# Side-chain changes in a minibinder against a Chryseobacterium lipocalin-like protein

The target is a lipocalin-like domain-containing protein from Chryseobacterium.

Target sequence: MKKVCLSILTILLLTSCSNGDSETTEENKNQSQQFIGKWHRYKTIILNGKTDVPLNSYNHAKCEIEAIHELTSNSKYLLTNYVLNYSTNQCQQIGGVETYPYSYSSSTNILNIDGEKYYIKHSDSNELILQDYDYYDQNGDGTKDKKLDYYKK

Starting binder sequence: MKYNLGKPSPEFQRAMPPIIFHLRRIKRKYKTPEEVKKAIEKVAEKYSEIFKKYFDSVEELLEFYERAF

Computed backbone of the complex, before any changes:
């Protein structure tokens, strides 16, 4: 390296282009927010709200899997729902795309979608698992049950 | 078929998520009984196929909302 000339200024610009473009921090931030994208819920596990004992586990039907659960980079949750049309055996969209605000807290790892709080149990580029602690009292014991929702791309 | 709190059928459990999503939002957004009932009526209308299968009336859906949420 030539030590004396304006190469320091030139090297800083070239170094910034050559070395700084792949900073680990940006890649880590992208990985930490891997919940951004379009998701399809395919499995649900219901847990007793008092005991955490599994009450029920089911795979979603064709048209519920078609539903698009999108978390956008501008903090919107977009929901597109479908139902089975029994005359055609095809999924039909119900209404338009529903849009809700969401926020994410890295300190608690909670997604808040329009006031509903979900703990991110798992998140990678291919799977998202959300835990809902306060779903509804499905079994009639006076305590709202918990839910694990499994999403894939 | 009638809804049965405490012993919901697997079919009910698979069908109900769209309705439950909106009932939870109603719980957060509306405070007066009149607002809640109007919102429940809109849910029953929007998801009438599911509603008719599991509930005999809007009052029954409102009871489910009050008991389970």
């Amino acid at each position: 390296m030539k030590k004396v000339c304006l190469s320091i200024l030139t090297i800083l610009l070239l170094t910034s282009c050559s070395n700084g473009d792949s900073e680990t921090t940006e890649e880590n931030k992208n990985q930490s927010q891997q919940f951004i994208g379009k998701w399809h819920r395919y499995k649900t596990i219901i847990l007793n709200g008092k005991t955490d004992v599994p009450l029920n586990s089911y795979n979603h039907a064709k048209c519920e899997i078609e539903a698009i659960h999108e978390l956008t980079s501008n903090s919107k949750y977009l929901l597109t729902n479908y139902v089975l049309n029994y005359s055609t055996n095809q999924c039909q969209q119900i209404g338009g795309v529903e849009t809700y605000p969401y926020s994410y807290s890295s300190s608690t790892n909670i997604l808040n979608i329009d006031g509903e709080k979900y703990y991110i149990k798992h998140s990678d580029s291919n799977e998202l698992i959300l835990q809902d602690y306060d779903y509804y009292d499905q079994n009639g014991d006076g305590t709202k049950d918990k839910k694990l929702d499994y999403y894939k791309k | 078929m009638k809804y049965n709190l405490g012993k919901p059928s697997p079919e009910f459990q698979r069908a109900m998520p769209p309705i439950i999503f909106h009932l939870r939002r109603i719980k957060r957004k509306y405070k007066t009984p009149e607002e809640v009932k109007k919102a429940i009526e809109k849910v029953a209308e929007k998801y009438s196929e599911i509603f008719k299968k599991y509930f005999d009336s809007v009052e029954e859906l409102l009871e489910f909302y009050e008991r389970a949420f």

All structures and binding effects described here come from computation, not from experiments.

## I20R + Y47F

With I20R + Y47F, predicted affinity fell. In the starting binder, Ile20 on helix 1 lay against the target's Tyr135 and Tyr136, while the loop residue Tyr47 touched the target's Ile94. The variant had no reliable pose, so either the new charge or the missing hydroxyl could have been responsible.

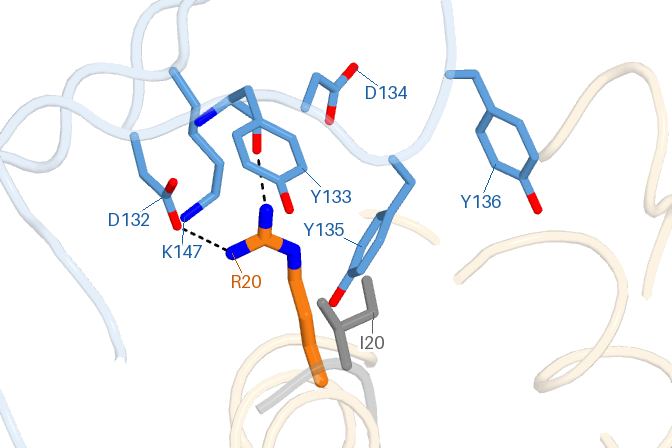
I20R near target Asp134, Tyr135 and Tyr136, with the old side chain gray, the new one orange and target residues blue. Only one of the repeated predictions is pictured each time, with dashes for its possible hydrogen bonds; the description keeps to bonds found in a majority of the models.

## R14H + F64L

R14H + F64L left predicted affinity about level. On binder helix 1, His14 kept arginine's contact with the target's Tyr58, reached its Glu64 and hydrogen-bonded to its Asn59 backbone. On helix 4, Leu64 only grazed the target's Tyr136, where phenylalanine had packed. A gain may have offset a loss, and neither change was kept.

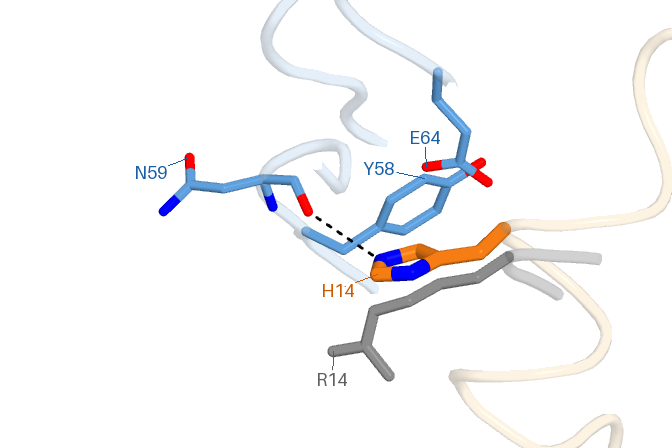
R14H beside target Tyr58, Asn59 and Glu64.

## R14Y

R14Y was expected to reduce affinity. The binder's Arg14 had rested on the target's Tyr58, and the tyrosine variant could not be placed with confidence. Since histidine had been accommodated, a ring as such was probably not the obstacle, though this larger one may have fitted poorly.

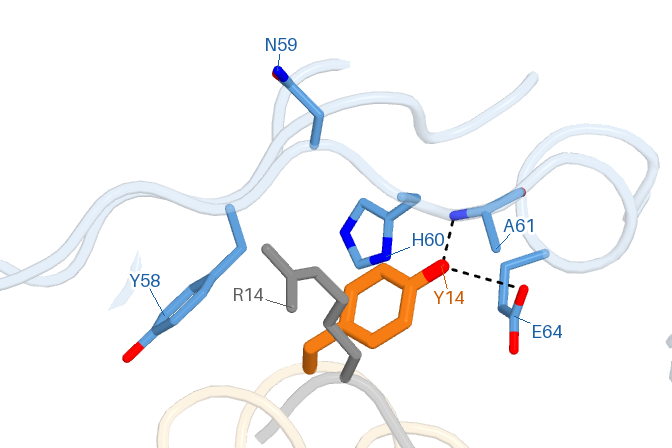
R14Y with target Tyr58, His60 and Glu64.

## P17Y

Predicted affinity hardly moved with P17Y. Pro17, on binder helix 1, had only brushed the target's Arg41 and Tyr135, whereas tyrosine packed against its Arg41 and His69. The added contact brought no clear benefit, and the starting sequence remained the working design.

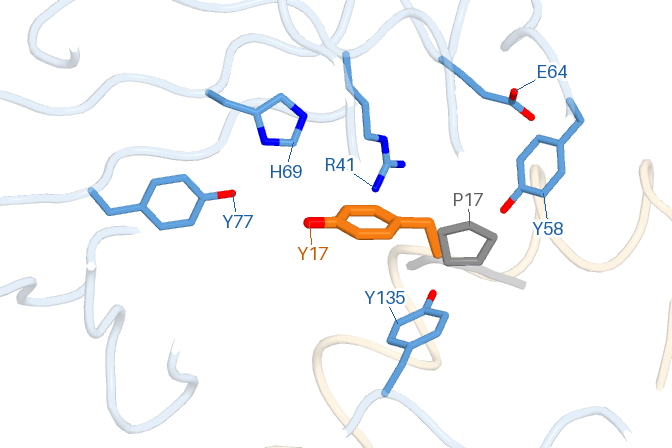
P17Y near target Arg41, His69 and Tyr135.

## F21K + R28N

Combining F21K and R28N lowered predicted affinity. On binder helix 1, Phe21 had packed against the target's Tyr77 and Tyr100. The binder's Arg28 had formed a salt bridge with the target's Glu116 and a hydrogen bond to its Asp114 backbone. No dependable pose emerged, and losing either the aromatic ring or arginine's reach and charge could explain the decline.

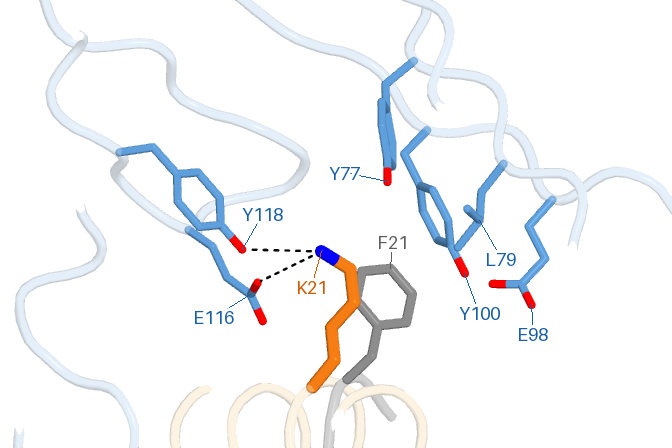
F21K among target Tyr77, Glu98 and Tyr100.

## E49Q

Predicted affinity rose sharply with E49Q, and this variant became the working design. Glu49, on binder helix 3, had made no lasting contact, but glutamine settled against the target's Val83. The binder's Lys46 and Tyr47 also gained contact with target Gly95, and its Ile50 with target Ile94. Glutamine is nearly the same shape as glutamate, so removing the charge probably let this region sit closer to a nonpolar patch.

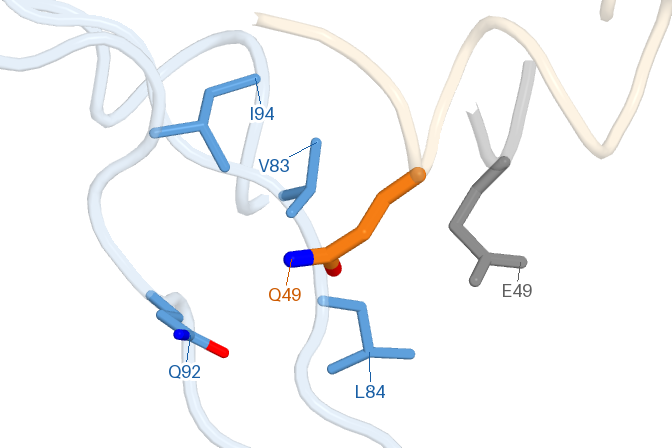
E49Q beside target Val83, Gln92 and Ile94.

## L5Y + R24K

L5Y + R24K was expected to enhance affinity, and both changes were carried forward. The binder's Leu5 had skimmed a target loop, where tyrosine now hydrogen-bonded to Asp137 and packed on Gly140. On binder helix 1, Lys24 preserved arginine's salt bridges to target Glu116 and Asp132, although the one to Asp134 was absent in this model. The new hydrogen bond is a plausible source of the gain, but neither change was tested alone.

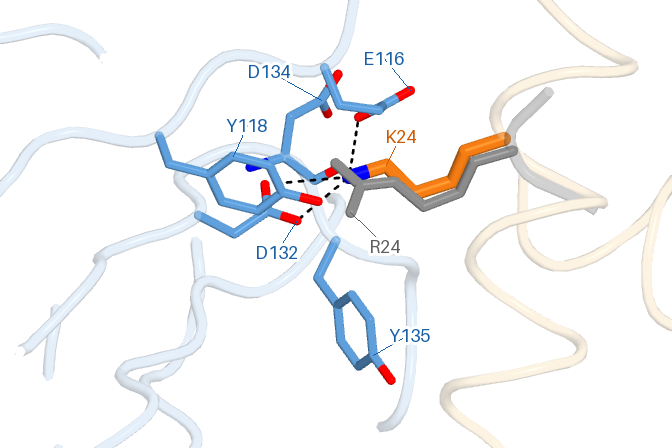
R24K with target Glu116, Asp132, Asp134 and Tyr135.

## Q13L

Q13L caused a large fall in predicted affinity. Gln13, on binder helix 1, had hydrogen-bonded to the target's Asn56 and, through its backbone, to the target's Tyr58. Leucine still packed on Tyr58, but both bonds disappeared. This position appears to need a polar group that can pair with the asparagine.

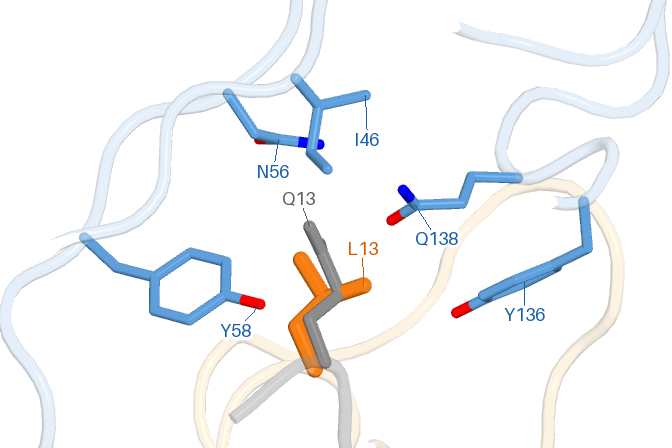
Q13L near target Asn56, Tyr58 and Gln138.

## F64R

Predicted affinity dropped steeply with F64R. The binder's Phe64 had packed against the target's Tyr136, and the arginine variant had no trustworthy pose. Leucine had been tolerated here alongside R14H, which suggests that the problem was putting a charge in a nonpolar spot.

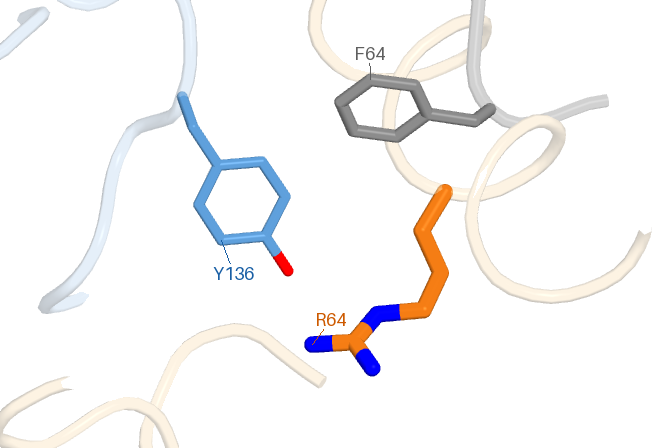
F64R next to target Tyr136.

## K24F

K24F was expected to reduce affinity greatly. The binder's Lys24 had formed salt bridges with the target's Glu116 and Asp132 and a hydrogen bond to its Asp134 backbone. Phenylalanine can do neither, and the variant's placement was uncertain. Both lysine and arginine had suited this acidic cluster, so positive charge was probably the essential feature.

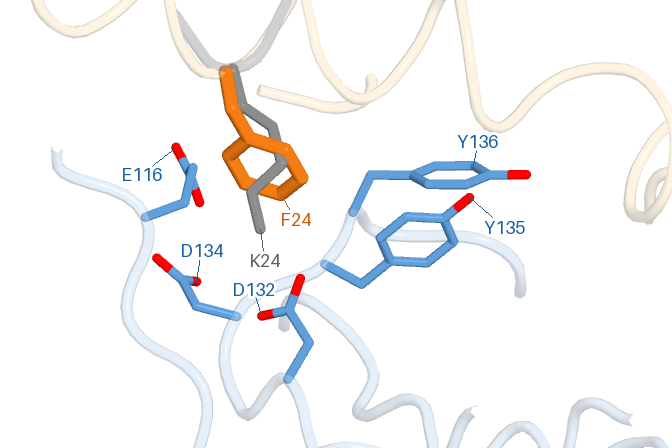
K24F, laid onto the earlier design's pose, with target Glu116, Asp132 and Asp134.

## P10T

P10T raised predicted affinity and joined the working design. Pro10, on binder helix 1, had no steady partner, whereas threonine hydrogen-bonded to the target's Asn56 and packed on its Tyr58. The binder's Gln13 also gained a hydrogen bond to target Gln138. With both a hydroxyl and a methyl group, threonine seems well matched to an amide beside an aromatic ring.

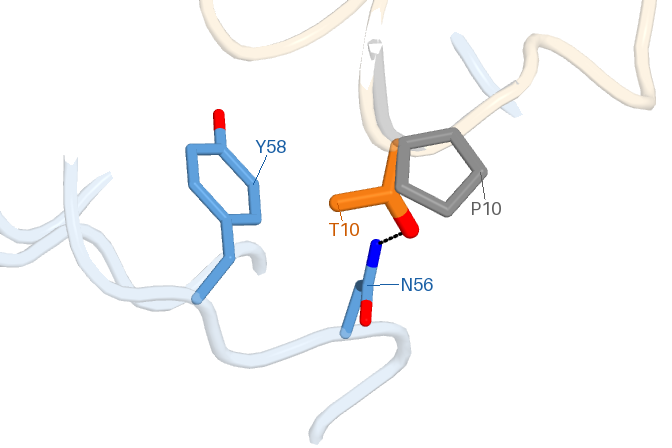
P10T beside target Asn56 and Tyr58.

## R14K

Predicted affinity fell with R14K. In the working design, the binder's Arg14 now packed on the target's Tyr58, His60 and Glu64, forming a salt bridge with the last. Lysine kept the ring contacts and hydrogen-bonded to the target's Asn59 backbone, but lost Glu64. Charge alone was apparently not enough, and reaching Glu64, as the tolerated histidine had done, may matter.

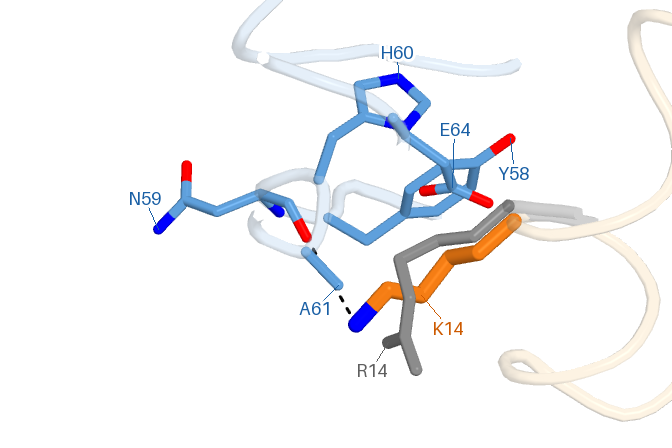
R14K with target Tyr58, Asn59, His60 and Glu64.

## F21L + Q49E

Together, F21L + Q49E sent predicted affinity down sharply. The binder's Leu21 lost phenylalanine's packing on target Tyr100 and only grazed target Glu116. Restoring the binder's Glu49 removed the contact with target Val83. That reversal undid an earlier large gain and could account for much of the fall, leaving the cost of Leu21 unclear.

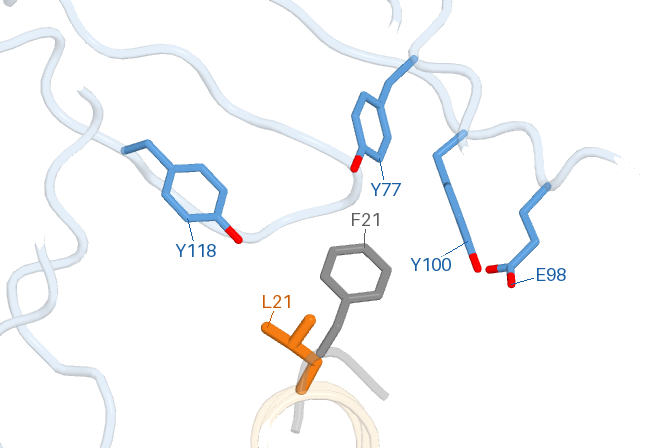
F21L near target Tyr77, Tyr100 and Tyr118.

## S48P

S48P made little difference to predicted affinity and was not adopted. Neither serine nor proline at this position on binder helix 3 held a contact with the target. Nearby, the binder's Lys46 traded its salt bridge with target Glu98 for a hydrogen bond to the target's Gly95 backbone. Proline is often tolerated at the start of a helix, which may explain the small effect.

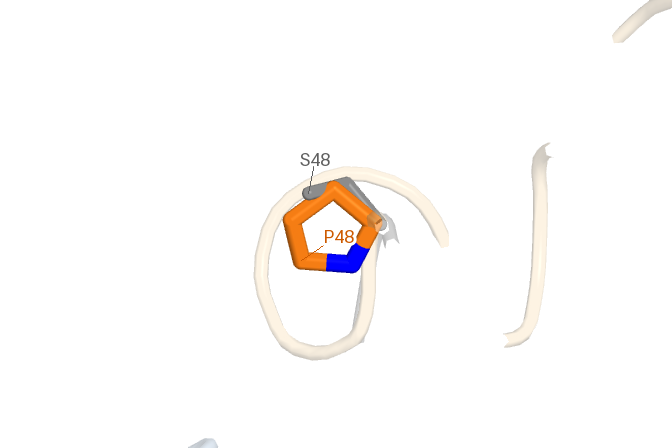
S48P, with no target residue close enough to be drawn.

## F12I + F69Y

F12I + F69Y was expected to reduce affinity substantially. Phe12, on binder helix 1, had only lightly touched the target's Tyr136. The binder's terminal Phe69 had packed on that ring and made a backbone hydrogen bond to target Lys144. Without a credible pose for the variant, the contacts could not show which change did the damage.

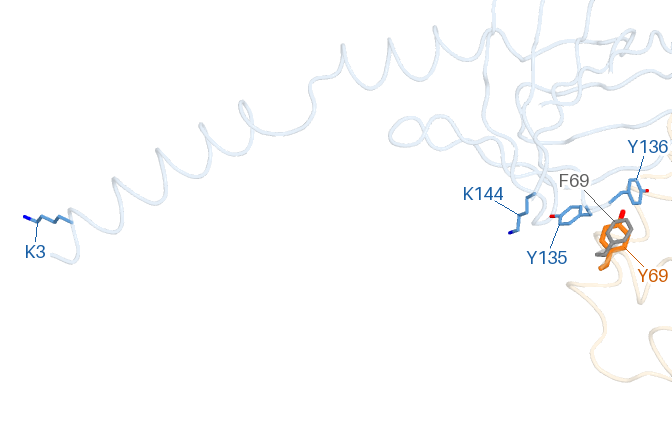
F69Y near target Tyr135, Tyr136 and Lys144.

## Y47I + F64V

A large drop in predicted affinity followed Y47I + F64V. The binder's Tyr47 had hydrogen-bonded to target Asn81 and Glu98 while packing on target Ile94 and Gly95. Isoleucine lacks the hydroxyl, and valine at binder position 64 offers less surface for target Tyr136. Either loss could have mattered, and no reliable pose was available to separate them.

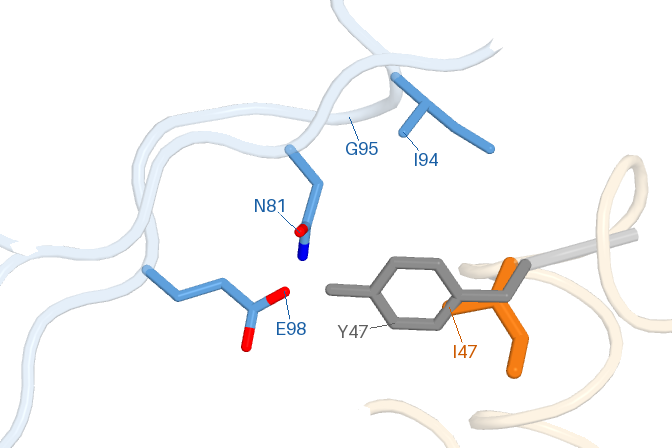
Y47I with target Asn81, Ile94, Gly95 and Glu98.

## I20L

Even the conservative I20L lowered predicted affinity. The binder's Leu20 packed against target Tyr135 and Tyr136 just as isoleucine had, but the binder's Lys24 lost a salt bridge to target Asp134 seen in the working design. The different branching may have shifted the helix slightly, though the contacts do not settle this.

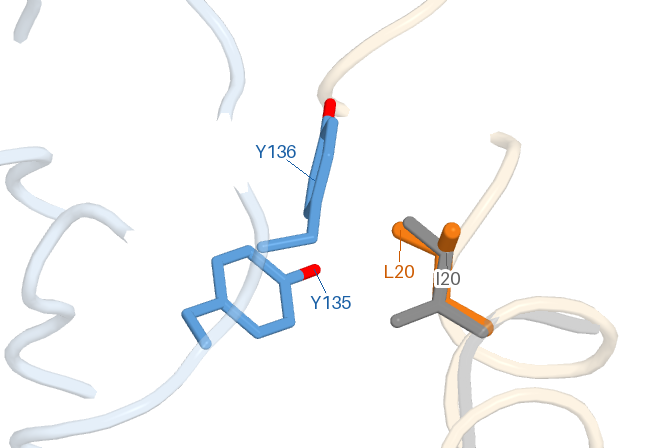
I20L against target Tyr135 and Tyr136.

## R67Y

With R67Y, predicted affinity fell a long way. Arg67, on binder helix 4, had no stable contact, while tyrosine packed on the target's Tyr136. However, the binder's Tyr5 lost its hold on target Asp137 and Gly140, and its Pro8 left target Gln138. The extra ring may have displaced the binder's N-terminal loop, costing more than it added.

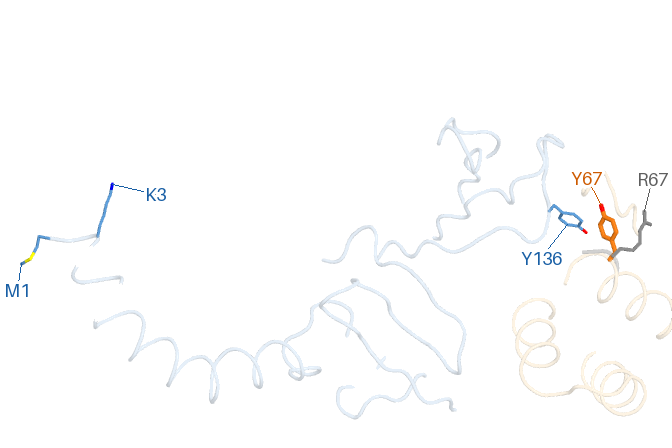
R67Y near target Met1, Lys3 and Tyr136.

## What this target wants from a binder

The best design carried L5Y + P10T + R24K + E49Q. It had a confidently modelled interface and much higher predicted affinity than the starting binder.

Final binder sequence: MKYNYGKPSTEFQRAMPPIIFHLKRIKRKYKTPEEVKKAIEKVAEKYSQIFKKYFDSVEELLEFYERAF

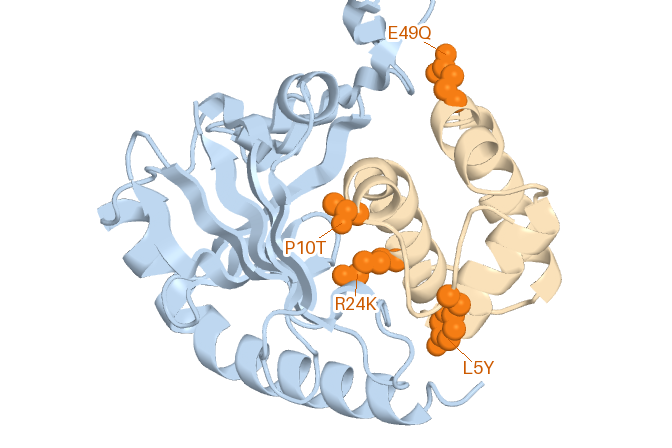
The final complex, with the target pale blue, the binder pale orange and side chains that differ from the start as orange spheres.

Binder helix 1 carried most of the interface. At its beginning, the predictions favor polar Thr10 and Gln13 facing the target's Asn56 and Tyr58, followed by Arg14 reaching the target's Glu64. In the middle, they favor Ile20 against the target's Tyr135 and Tyr136. At the far end, they favor lysine or arginine at binder position 24 for the target's Glu116, Asp132 and Asp134.

Elsewhere, the predictions favor neutral glutamine at binder position 49 beside target Val83, and a sizeable nonpolar residue at position 64 beside target Tyr136. The binder's Tyr5, Phe21, Arg28, Tyr47 and Phe69 also made contacts that look worth preserving, although each was changed only as part of a pair.

The predictions argue against negative charge at binder position 49, arginine at 64, and hydrophobic replacements for the polar groups at 13 and 24. Similar side chains were not always interchangeable, as R14K and I20L showed. Nor was extra aromatic contact enough: tyrosine left predicted affinity about unchanged at binder position 17 and greatly reduced it at 67, where existing contacts were lost.